Researcher: The target is a Burkholderiales VapC toxin family PIN domain ribonuclease: MEPAVSLFLDACTLIYRFEGAAPFRTAAVDLLAQLTAPQASAELLVSRLSVLECRVKPLREGNAALLKRYDDFFAAVRIVELSAVVVDAATQLRARYGLKTPDALQAACAFAASERPVFVTADAGFTKVAGLDVRLISQV

The starting nanobody, numbered sequentially, is: QLQLVESGGGLVQAGGSLRLSCTASGSAAGMGWFRQGPGKEREFVAVINPLLGGIYYVDSVKGRFTISRDNAKNTLYLQMNSLKSEDTAVYYCAAKKLLKPYYDYWGKGTRVTVSS

Modelled complex:
Amino acid sequence: MEPAVSLFLDACTLIYRFEGAAPFRTAAVDLLAQLTAPQASAELLVSRLSVLECRVKPLREGNAALLKRYDDFFAAVRIVELSAVVVDAATQLRARYGLKTPDALQAACAFAASERPVFVTADAGFTKVAGLDVRLISQV
Amino acid sequence: QLQLVESGGGLVQAGGSLRLSCTASGSAAGMGWFRQGPGKEREFVAVINPLLGGIYYVDSVKGRFTISRDNAKNTLYLQMNSLKSEDTAVYYCAAKKLLKPYYDYWGKGTRVTVSS
Repeated sequence: MEPAVSLFLDACTLIYRFEGAAPFRTAAVDLLAQLTAPQASAELLVSRLSVLECRVKPLREGNAALLKRYDDFFAAVRIVELSAVVVDAATQLRARYGLKTPDALQAACAFAASERPVFVTADAGFTKVAGLDVRLISQV
Repeated sequence: QLQLVESGGGLVQAGGSLRLSCTASGSAAGMGWFRQGPGKEREFVAVINPLLGGIYYVDSVKGRFTISRDNAKNTLYLQMNSLKSEDTAVYYCAAKKLLKPYYDYWGKGTRVTVSS
């Protein structure tokens, strides 16, 4: 059994994948298909913060179908909780890299899952974080 | 626990067709077909991930095999056309409830023999 690669998806990746218009949704679909191909040996992870962020808009708008799509997805992935250890790591990341609090929490969750996580995002601001293998959703 | 039951294997001449079926007792985040040929390791053949929208084939079957799913019947299909002797294997249905590389639920397999 080969070790799994930790493939961490932030909230913007999920929003692009499930709600985005072309070309953003298409870019997210293509990148995720590449990264989740059988040979990649990837385990998908999200933070508990992304569960919050993805569900706000469909709850506000009464979009039960979209809410169900998110909830089905979250039931099938590993969710990293915002523990004291994660918050402490986020504090260090924010202090070192100047990340805003939500971004620092996302990166800290990824590091809680793996020493060198693959981190999928549309935000290039994560590329400065050492040890984070950032995969950017292309706008083109 | 998720139960998987395969059917549709048999003996067929090269160039022929077979359709494999796998009935699942419930829903899964990913499903697929794997095979193990004589003296070989188990390899993926075709997998489907409905939550993220991916269908994948091993290169040796691309264009000849088609994976599909009937959600109403919880049934996964593998249509196998233009069969070759190298396709001879035990074919396994597999499923996972989490999006991770390992499949946790396996059928007992169905044998496909392609004669030349």

Modeller: All structures and binding effects here, however plausible, are computed rather than measured.

Researcher: Binder Leu99 pairs its backbone with target Leu44 and Ala76 and contacts Phe73 and Val77. Does Leu99Val loosen the hold?

Modeller: Yes, the predicted hold is reduced, and no reliable pose emerges. Shorter, beta-branched valine may fill this hydrophobic patch less well.

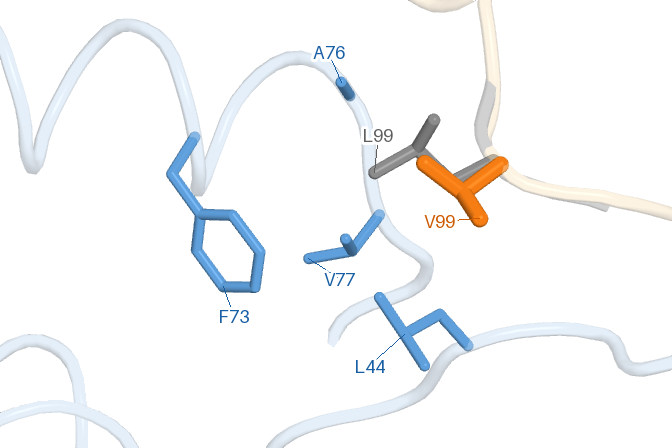
Leu99Val beside target Leu44, Phe73 and Ala76, with the old side chain gray, the new orange and target residues blue. In every panel, a dashed line is a polar contact in that particular model; the text goes by what most predictions agree on, which may be fewer bonds.

Researcher: Binder Asn49 has no steady target contact. Does Asn49Asp strengthen binding?

Modeller: No, predicted binding gets weaker. The added charge comes with an uncertain pose, and contacts don't explain the loss.

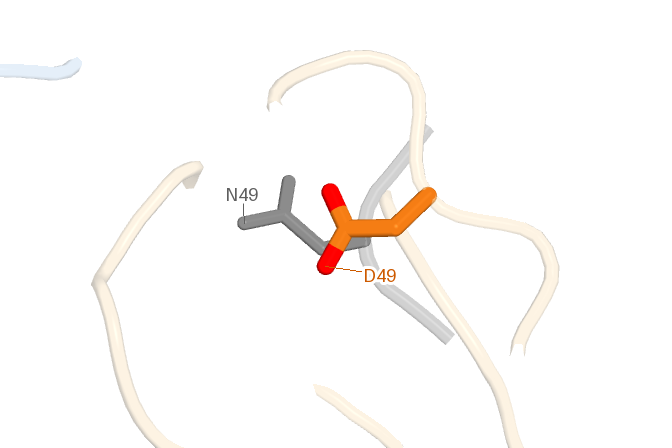
Asn49Asp, with no target residue close enough to draw.

Researcher: Binder Leu98 touches target Ala76, Leu99 the Phe73 patch, and Lys100 Glu43. Characterise Leu98Arg+Leu99Tyr+Lys100Ile.

Modeller: Very favourable: predicted binding improves greatly, making this the current lead. Tyr99 keeps the backbone pairing and packing, Ile100 rests against target Glu43, and Arg98 grazes Ala76. The aromatic ring may fill the patch better, but no mutation is isolated.

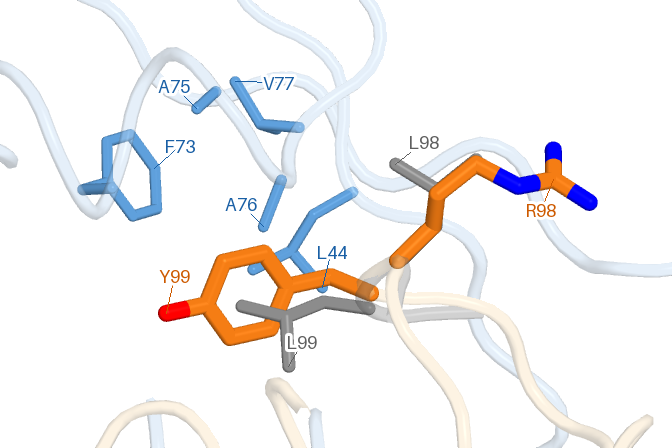
Leu99Tyr and Leu98Arg beside target Leu44, Phe73 and Ala76.

Researcher: Binder Leu51 now hydrogen-bonds through its backbone to target Arg17 and contacts Leu32 and Phe73. Binder Leu52 meets target Arg17, Val29, Leu32 and Ala33, while Lys97 brushes Ala76. Does Leu51His+Leu52Tyr+Lys97Met reduce the hold?

Modeller: Yes, the modelled hold drops sharply, with no dependable placement. More polar rings may suit this largely nonpolar surface poorly.

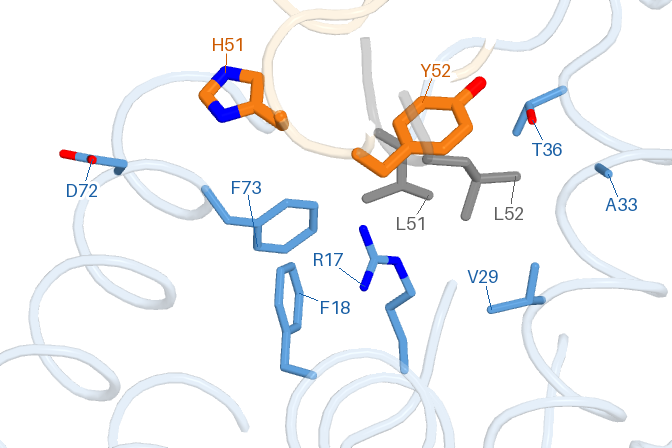
Leu52Tyr and Leu51His, overlaid on the earlier pose, near target Arg17, Phe18 and Phe73.

Researcher: Binder Pro101 lies against target Ala4, Ser41, Ala42 and Glu43. Does Pro101Tyr strengthen binding?

Modeller: No, computed binding is far weaker and the pose unresolved. Compact, rigid proline probably shapes the loop and fits where tyrosine cannot.

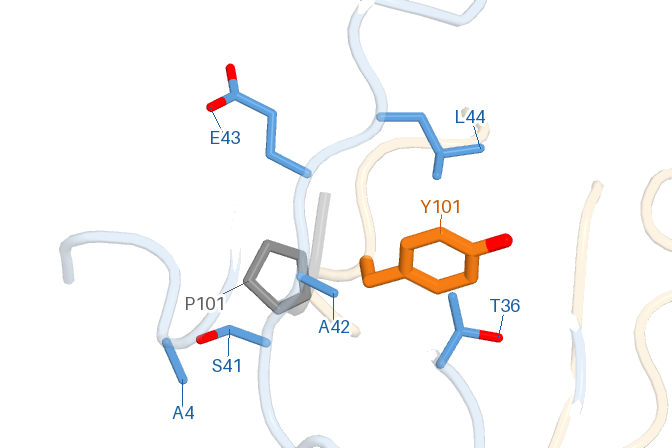
Pro101Tyr beside target Ala4, Ser41, Ala42 and Glu43.

Researcher: Binder Val47 contacts target Pro38, while Lys97 and Arg98 skim Ala76. What is the effect of Val47Asn+Lys97Tyr+Arg98Ile?

Modeller: Unfavourable: predicted binding suffers badly. The new contacts are uncertain, though polar asparagine may be a poor partner for the target's proline ring.

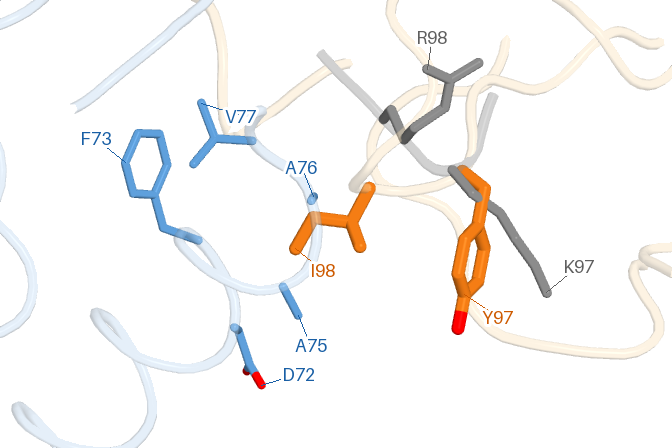
Arg98Ile and Lys97Tyr, overlaid on the earlier pose, near target Ala75 and Ala76.

Researcher: Binder Tyr56 hydrogen-bonds to target Ala33's backbone and contacts Ala37 and Pro38. Binder Arg98, Tyr99 and Ile100 meet Ala76, the Phe73 patch and Glu43, respectively. Does Tyr56Phe+Arg98Tyr+Tyr99Met+Ile100Met weaken the hold?

Modeller: Yes, the predicted hold is much reduced, without a trustworthy pose. Phenylalanine lacks the hydroxyl that bonded to Ala33, one possible cause among several.

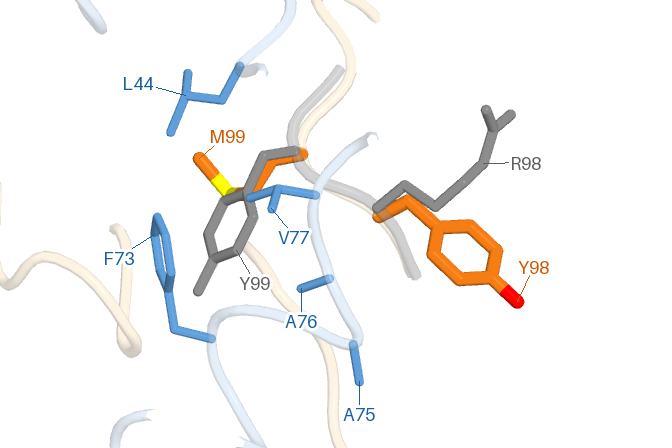
Tyr99Met and Arg98Tyr beside target Leu44, Phe73 and Ala76.

Researcher: Binder Asn49 now hydrogen-bonds to target Thr36, and Leu51 meets Arg17, Leu32 and Phe73. Binder Gly30 and Tyr103 lack steady contacts. Does Gly30Val+Asn49Asp+Leu51Ile+Tyr103Phe strengthen binding?

Modeller: Yes, predicted binding strengthens, and this variant becomes the current lead. Ile51 keeps the backbone bond to target Arg17 and nestles against Phe18 and Phe73, while Asp49 loses the Thr36 bond. Val30 and Phe103 remain without steady partners. Elsewhere, binder Phe44 gains contact with target Gln39, and Arg98 bonds to Ala75's backbone. Hydrophobic packing may contribute, but notice that Asn49Asp hurt alone earlier: a successful combination doesn't vouch for each member.

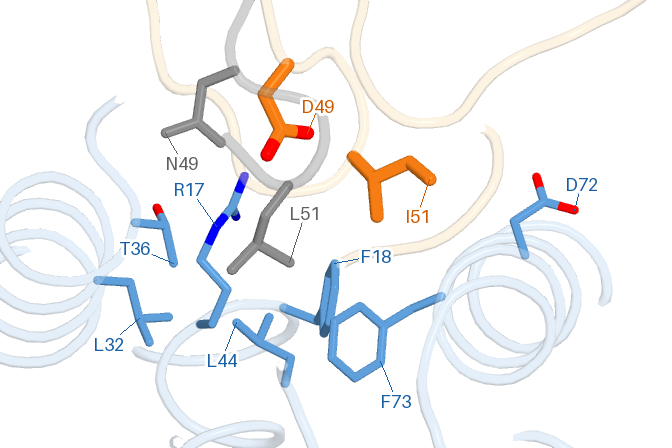
Leu51Ile and Asn49Asp near target Arg17, Phe18, Thr36 and Phe73.

Researcher: Binder Arg98 hydrogen-bonds to the backbones of target Ala75 and Val77 and contacts Ala76. Characterise Arg98Met.

Modeller: Neutral: computed binding is about the same, so arginine stays. Methionine lies against Ala76 and Val77, perhaps making up for the lost bonds with nonpolar contact.

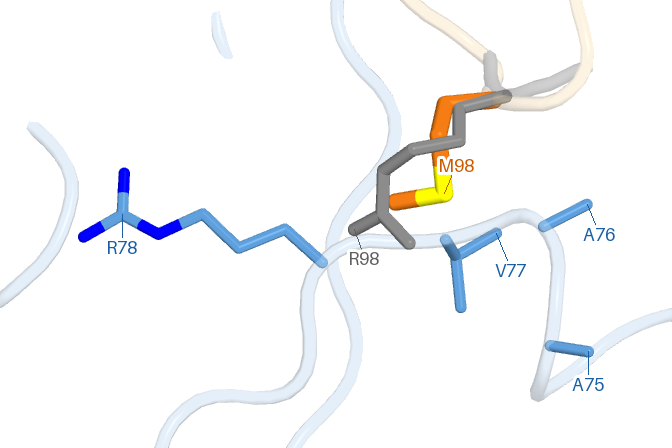
Arg98Met beside target Ala75, Ala76 and Val77.

Researcher: Binder Leu52 now meets target Arg17 and Phe73, Tyr56 bonds to Ala33 and Thr36, Arg98 to Ala75 and Val77, and Pro101 sits by Ala42. Does Leu52Tyr+Tyr56Leu+Arg98Tyr+Pro101Ser loosen the hold?

Modeller: Yes, the expected hold falls steeply, and placement is unreliable. Losing Tyr56's hydrogen bonds and proline's rigidity could both matter.

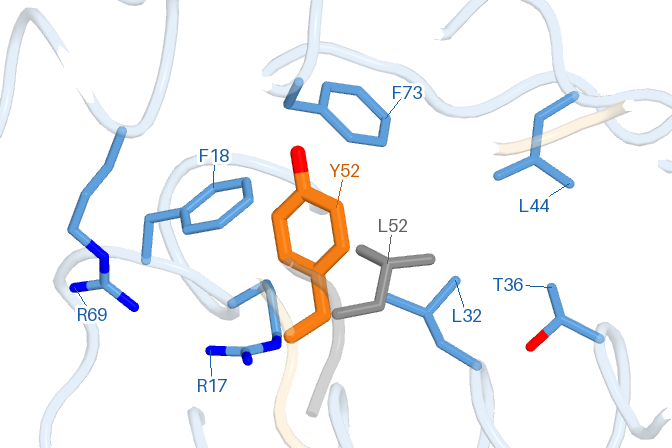
Leu52Tyr, overlaid on the earlier pose, near target Arg17, Phe18 and Phe73.

Researcher: Binder Lys97 grazes target Ala76, Tyr99 covers Leu44 and Phe73, and Pro101 contacts Ser41 through Glu43. Does Lys97Met+Tyr99Glu+Pro101Met strengthen binding?

Modeller: No, predicted binding gets far weaker, with no clear pose. Burying glutamate's charge in a hydrophobic patch is probably costly, as replacing proline may be.

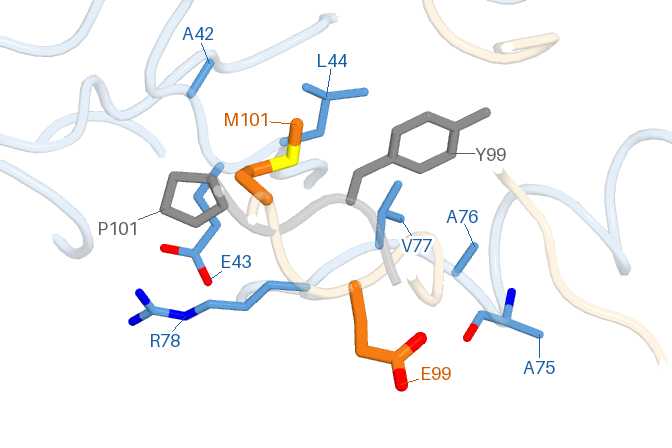
Pro101Met and Tyr99Glu, overlaid on the earlier pose, near target Glu43, Leu44 and Ala76.

Researcher: Binder Ile51 contacts target Phe18 and Phe73, Arg98 and Tyr99 lie against Ala76, and Phe103 has no steady partner. Characterise Ile51Phe+Arg98Thr+Tyr99Leu+Phe103Tyr.

Modeller: Strongly unfavourable: modelled binding suffers, and contacts cannot be assigned. Phenylalanine might crowd the target's aromatic rings, while leucine gives up Tyr99's broader surface.

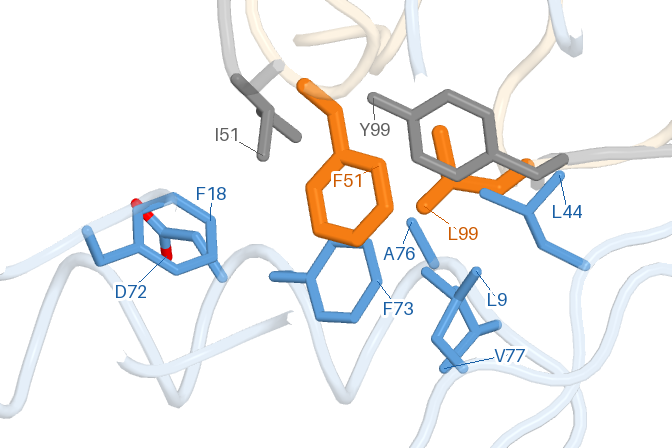
Ile51Phe and Tyr99Leu, overlaid on the earlier pose, near target Phe18, Leu44 and Phe73.

Researcher: Binder Pro50 makes no lasting target contact. Does Pro50Leu reduce the hold?

Modeller: No, the predicted hold becomes firmer, and this is now the current lead. Leu50 has no steady contact either. Binder Leu52 gains target Phe18, while Ile51 loses its Arg17 bond and Pro101 its Glu43 contact. The benefit seems indirect, perhaps because removing proline lets the loop settle differently.

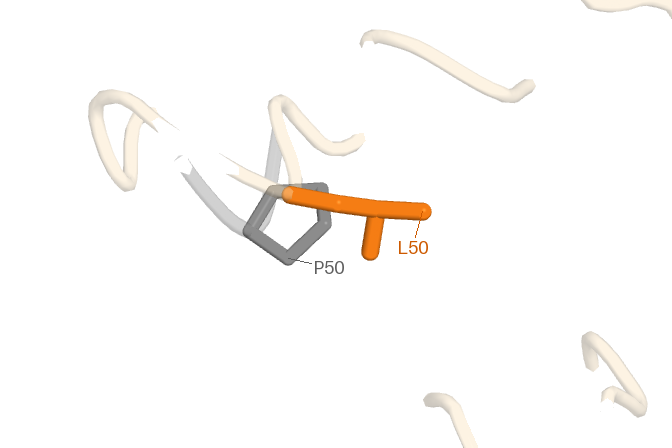
Pro50Leu, with no target residue close enough to draw.

Researcher: Binder Asp49 and Ile100 brush target Thr36 and Ala42, respectively. Arg98 contacts Ala76, and Tyr99 pairs with Leu44 and Ala76. Does Asp49Glu+Arg98Thr+Tyr99Phe+Ile100Arg strengthen binding?

Modeller: No, computed binding is much weaker. Yet Glu49 hydrogen-bonds to target Thr36, Thr98 and Phe99 preserve the earlier contacts, and Arg100 skims Ala42 and Glu43. These contacts don't explain the loss.

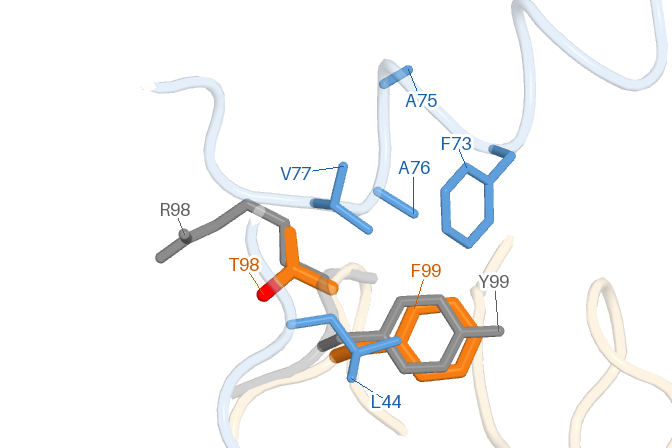
Tyr99Phe and Arg98Thr beside target Leu44, Phe73 and Ala76.

Researcher: Binder Val47 touches target Pro38, Leu52 meets Arg17, Phe18 and Phe73, Gly53 grazes Arg17, and Tyr56 bonds to Ala33 and Thr36. What is the effect of Val47Thr+Leu52His+Gly53Lys+Tyr56Phe?

Modeller: Unfavourable: predicted binding suffers greatly, leaving the pose in doubt. Lysine may repel target Arg17, while the other mutations sacrifice hydrophobic surface or a bonding hydroxyl.

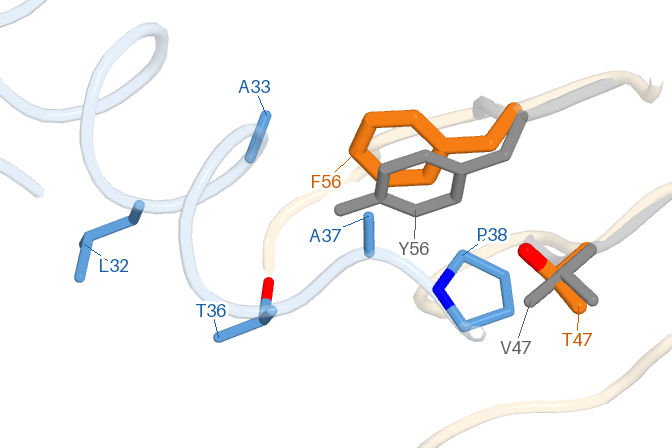
Tyr56Phe and Val47Thr, overlaid on the earlier pose, near target Ala33, Thr36 and Pro38.

Researcher: Binder Leu52 and Tyr56 have those same partners, Lys97 skims target Ala76, and Pro101 contacts Ala4, Ser41 and Ala42. Does Leu52Trp+Tyr56Phe+Lys97Met+Pro101Gln weaken the hold?

Modeller: Yes, the predicted hold is reduced. Trp52 reaches further, adding target partners including Leu9, Leu14 and Leu32 and a bond to Ala28's backbone. Binder Ile51 and Lys96 also gain hydrogen bonds. However, Phe56 loses tyrosine's bonds, Gln101 retains only target Ala4, and Val47 leaves Pro38. Those losses may outweigh the gains.

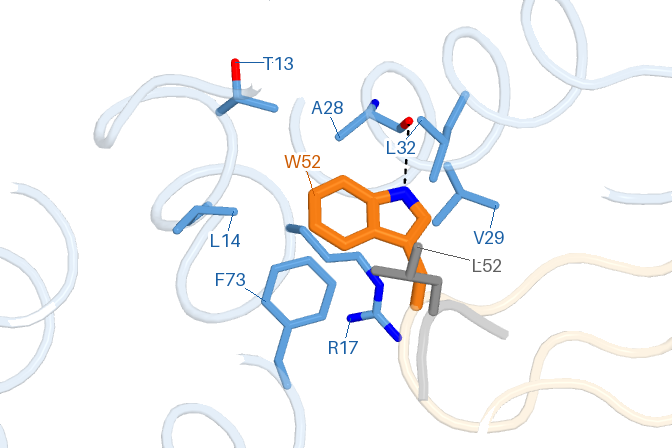
Leu52Trp beside target Leu14, Arg17, Ala28 and Leu32.

Researcher: Which design is best overall?

Modeller: The one carrying Gly30Val+Asn49Asp+Pro50Leu+Leu51Ile+Leu98Arg+Leu99Tyr+Lys100Ile+Tyr103Phe. It is predicted to bind far better than the start, with a confidently modelled interface: QLQLVESGGGLVQAGGSLRLSCTASGSAAVMGWFRQGPGKEREFVAVIDLILGGIYYVDSVKGRFTISRDNAKNTLYLQMNSLKSEDTAVYYCAAKKRYIPYFDYWGKGTRVTVSS

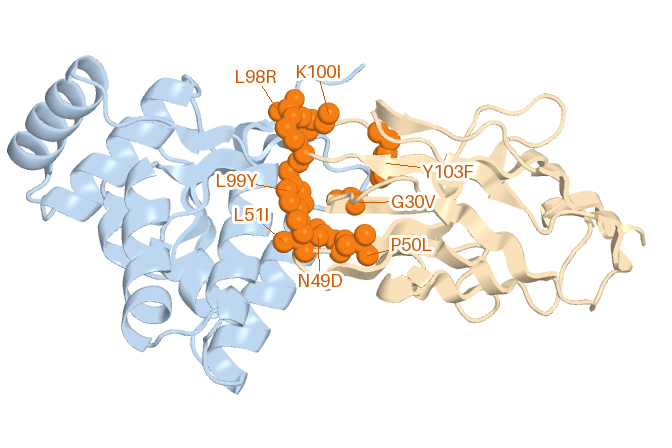
The final complex, target pale blue and binder pale orange, with side chains that differ from the start as orange spheres.

Researcher: What does this target want from a binder?

Modeller: The predictions favour hydrophobic packing around target Phe73. Aliphatic binder Ile51 and Leu52 cover it and Phe18, while Tyr99 packs there and pairs its backbone with target Leu44 and Ala76. They also favour binder Tyr56, whose hydroxyl bonds to Ala33 and Thr36, nonpolar Phe44 and Val47 against target Pro38, and compact Pro101 by Ala42. Binder position 50 does better with leucine than proline, and 98 accepts arginine or methionine.

They disfavour valine at 99 and tyrosine at 101. Charge at 99, rings at 51 or 52 and removal of Tyr56's hydroxyl also look risky, though that evidence comes only from combined mutations.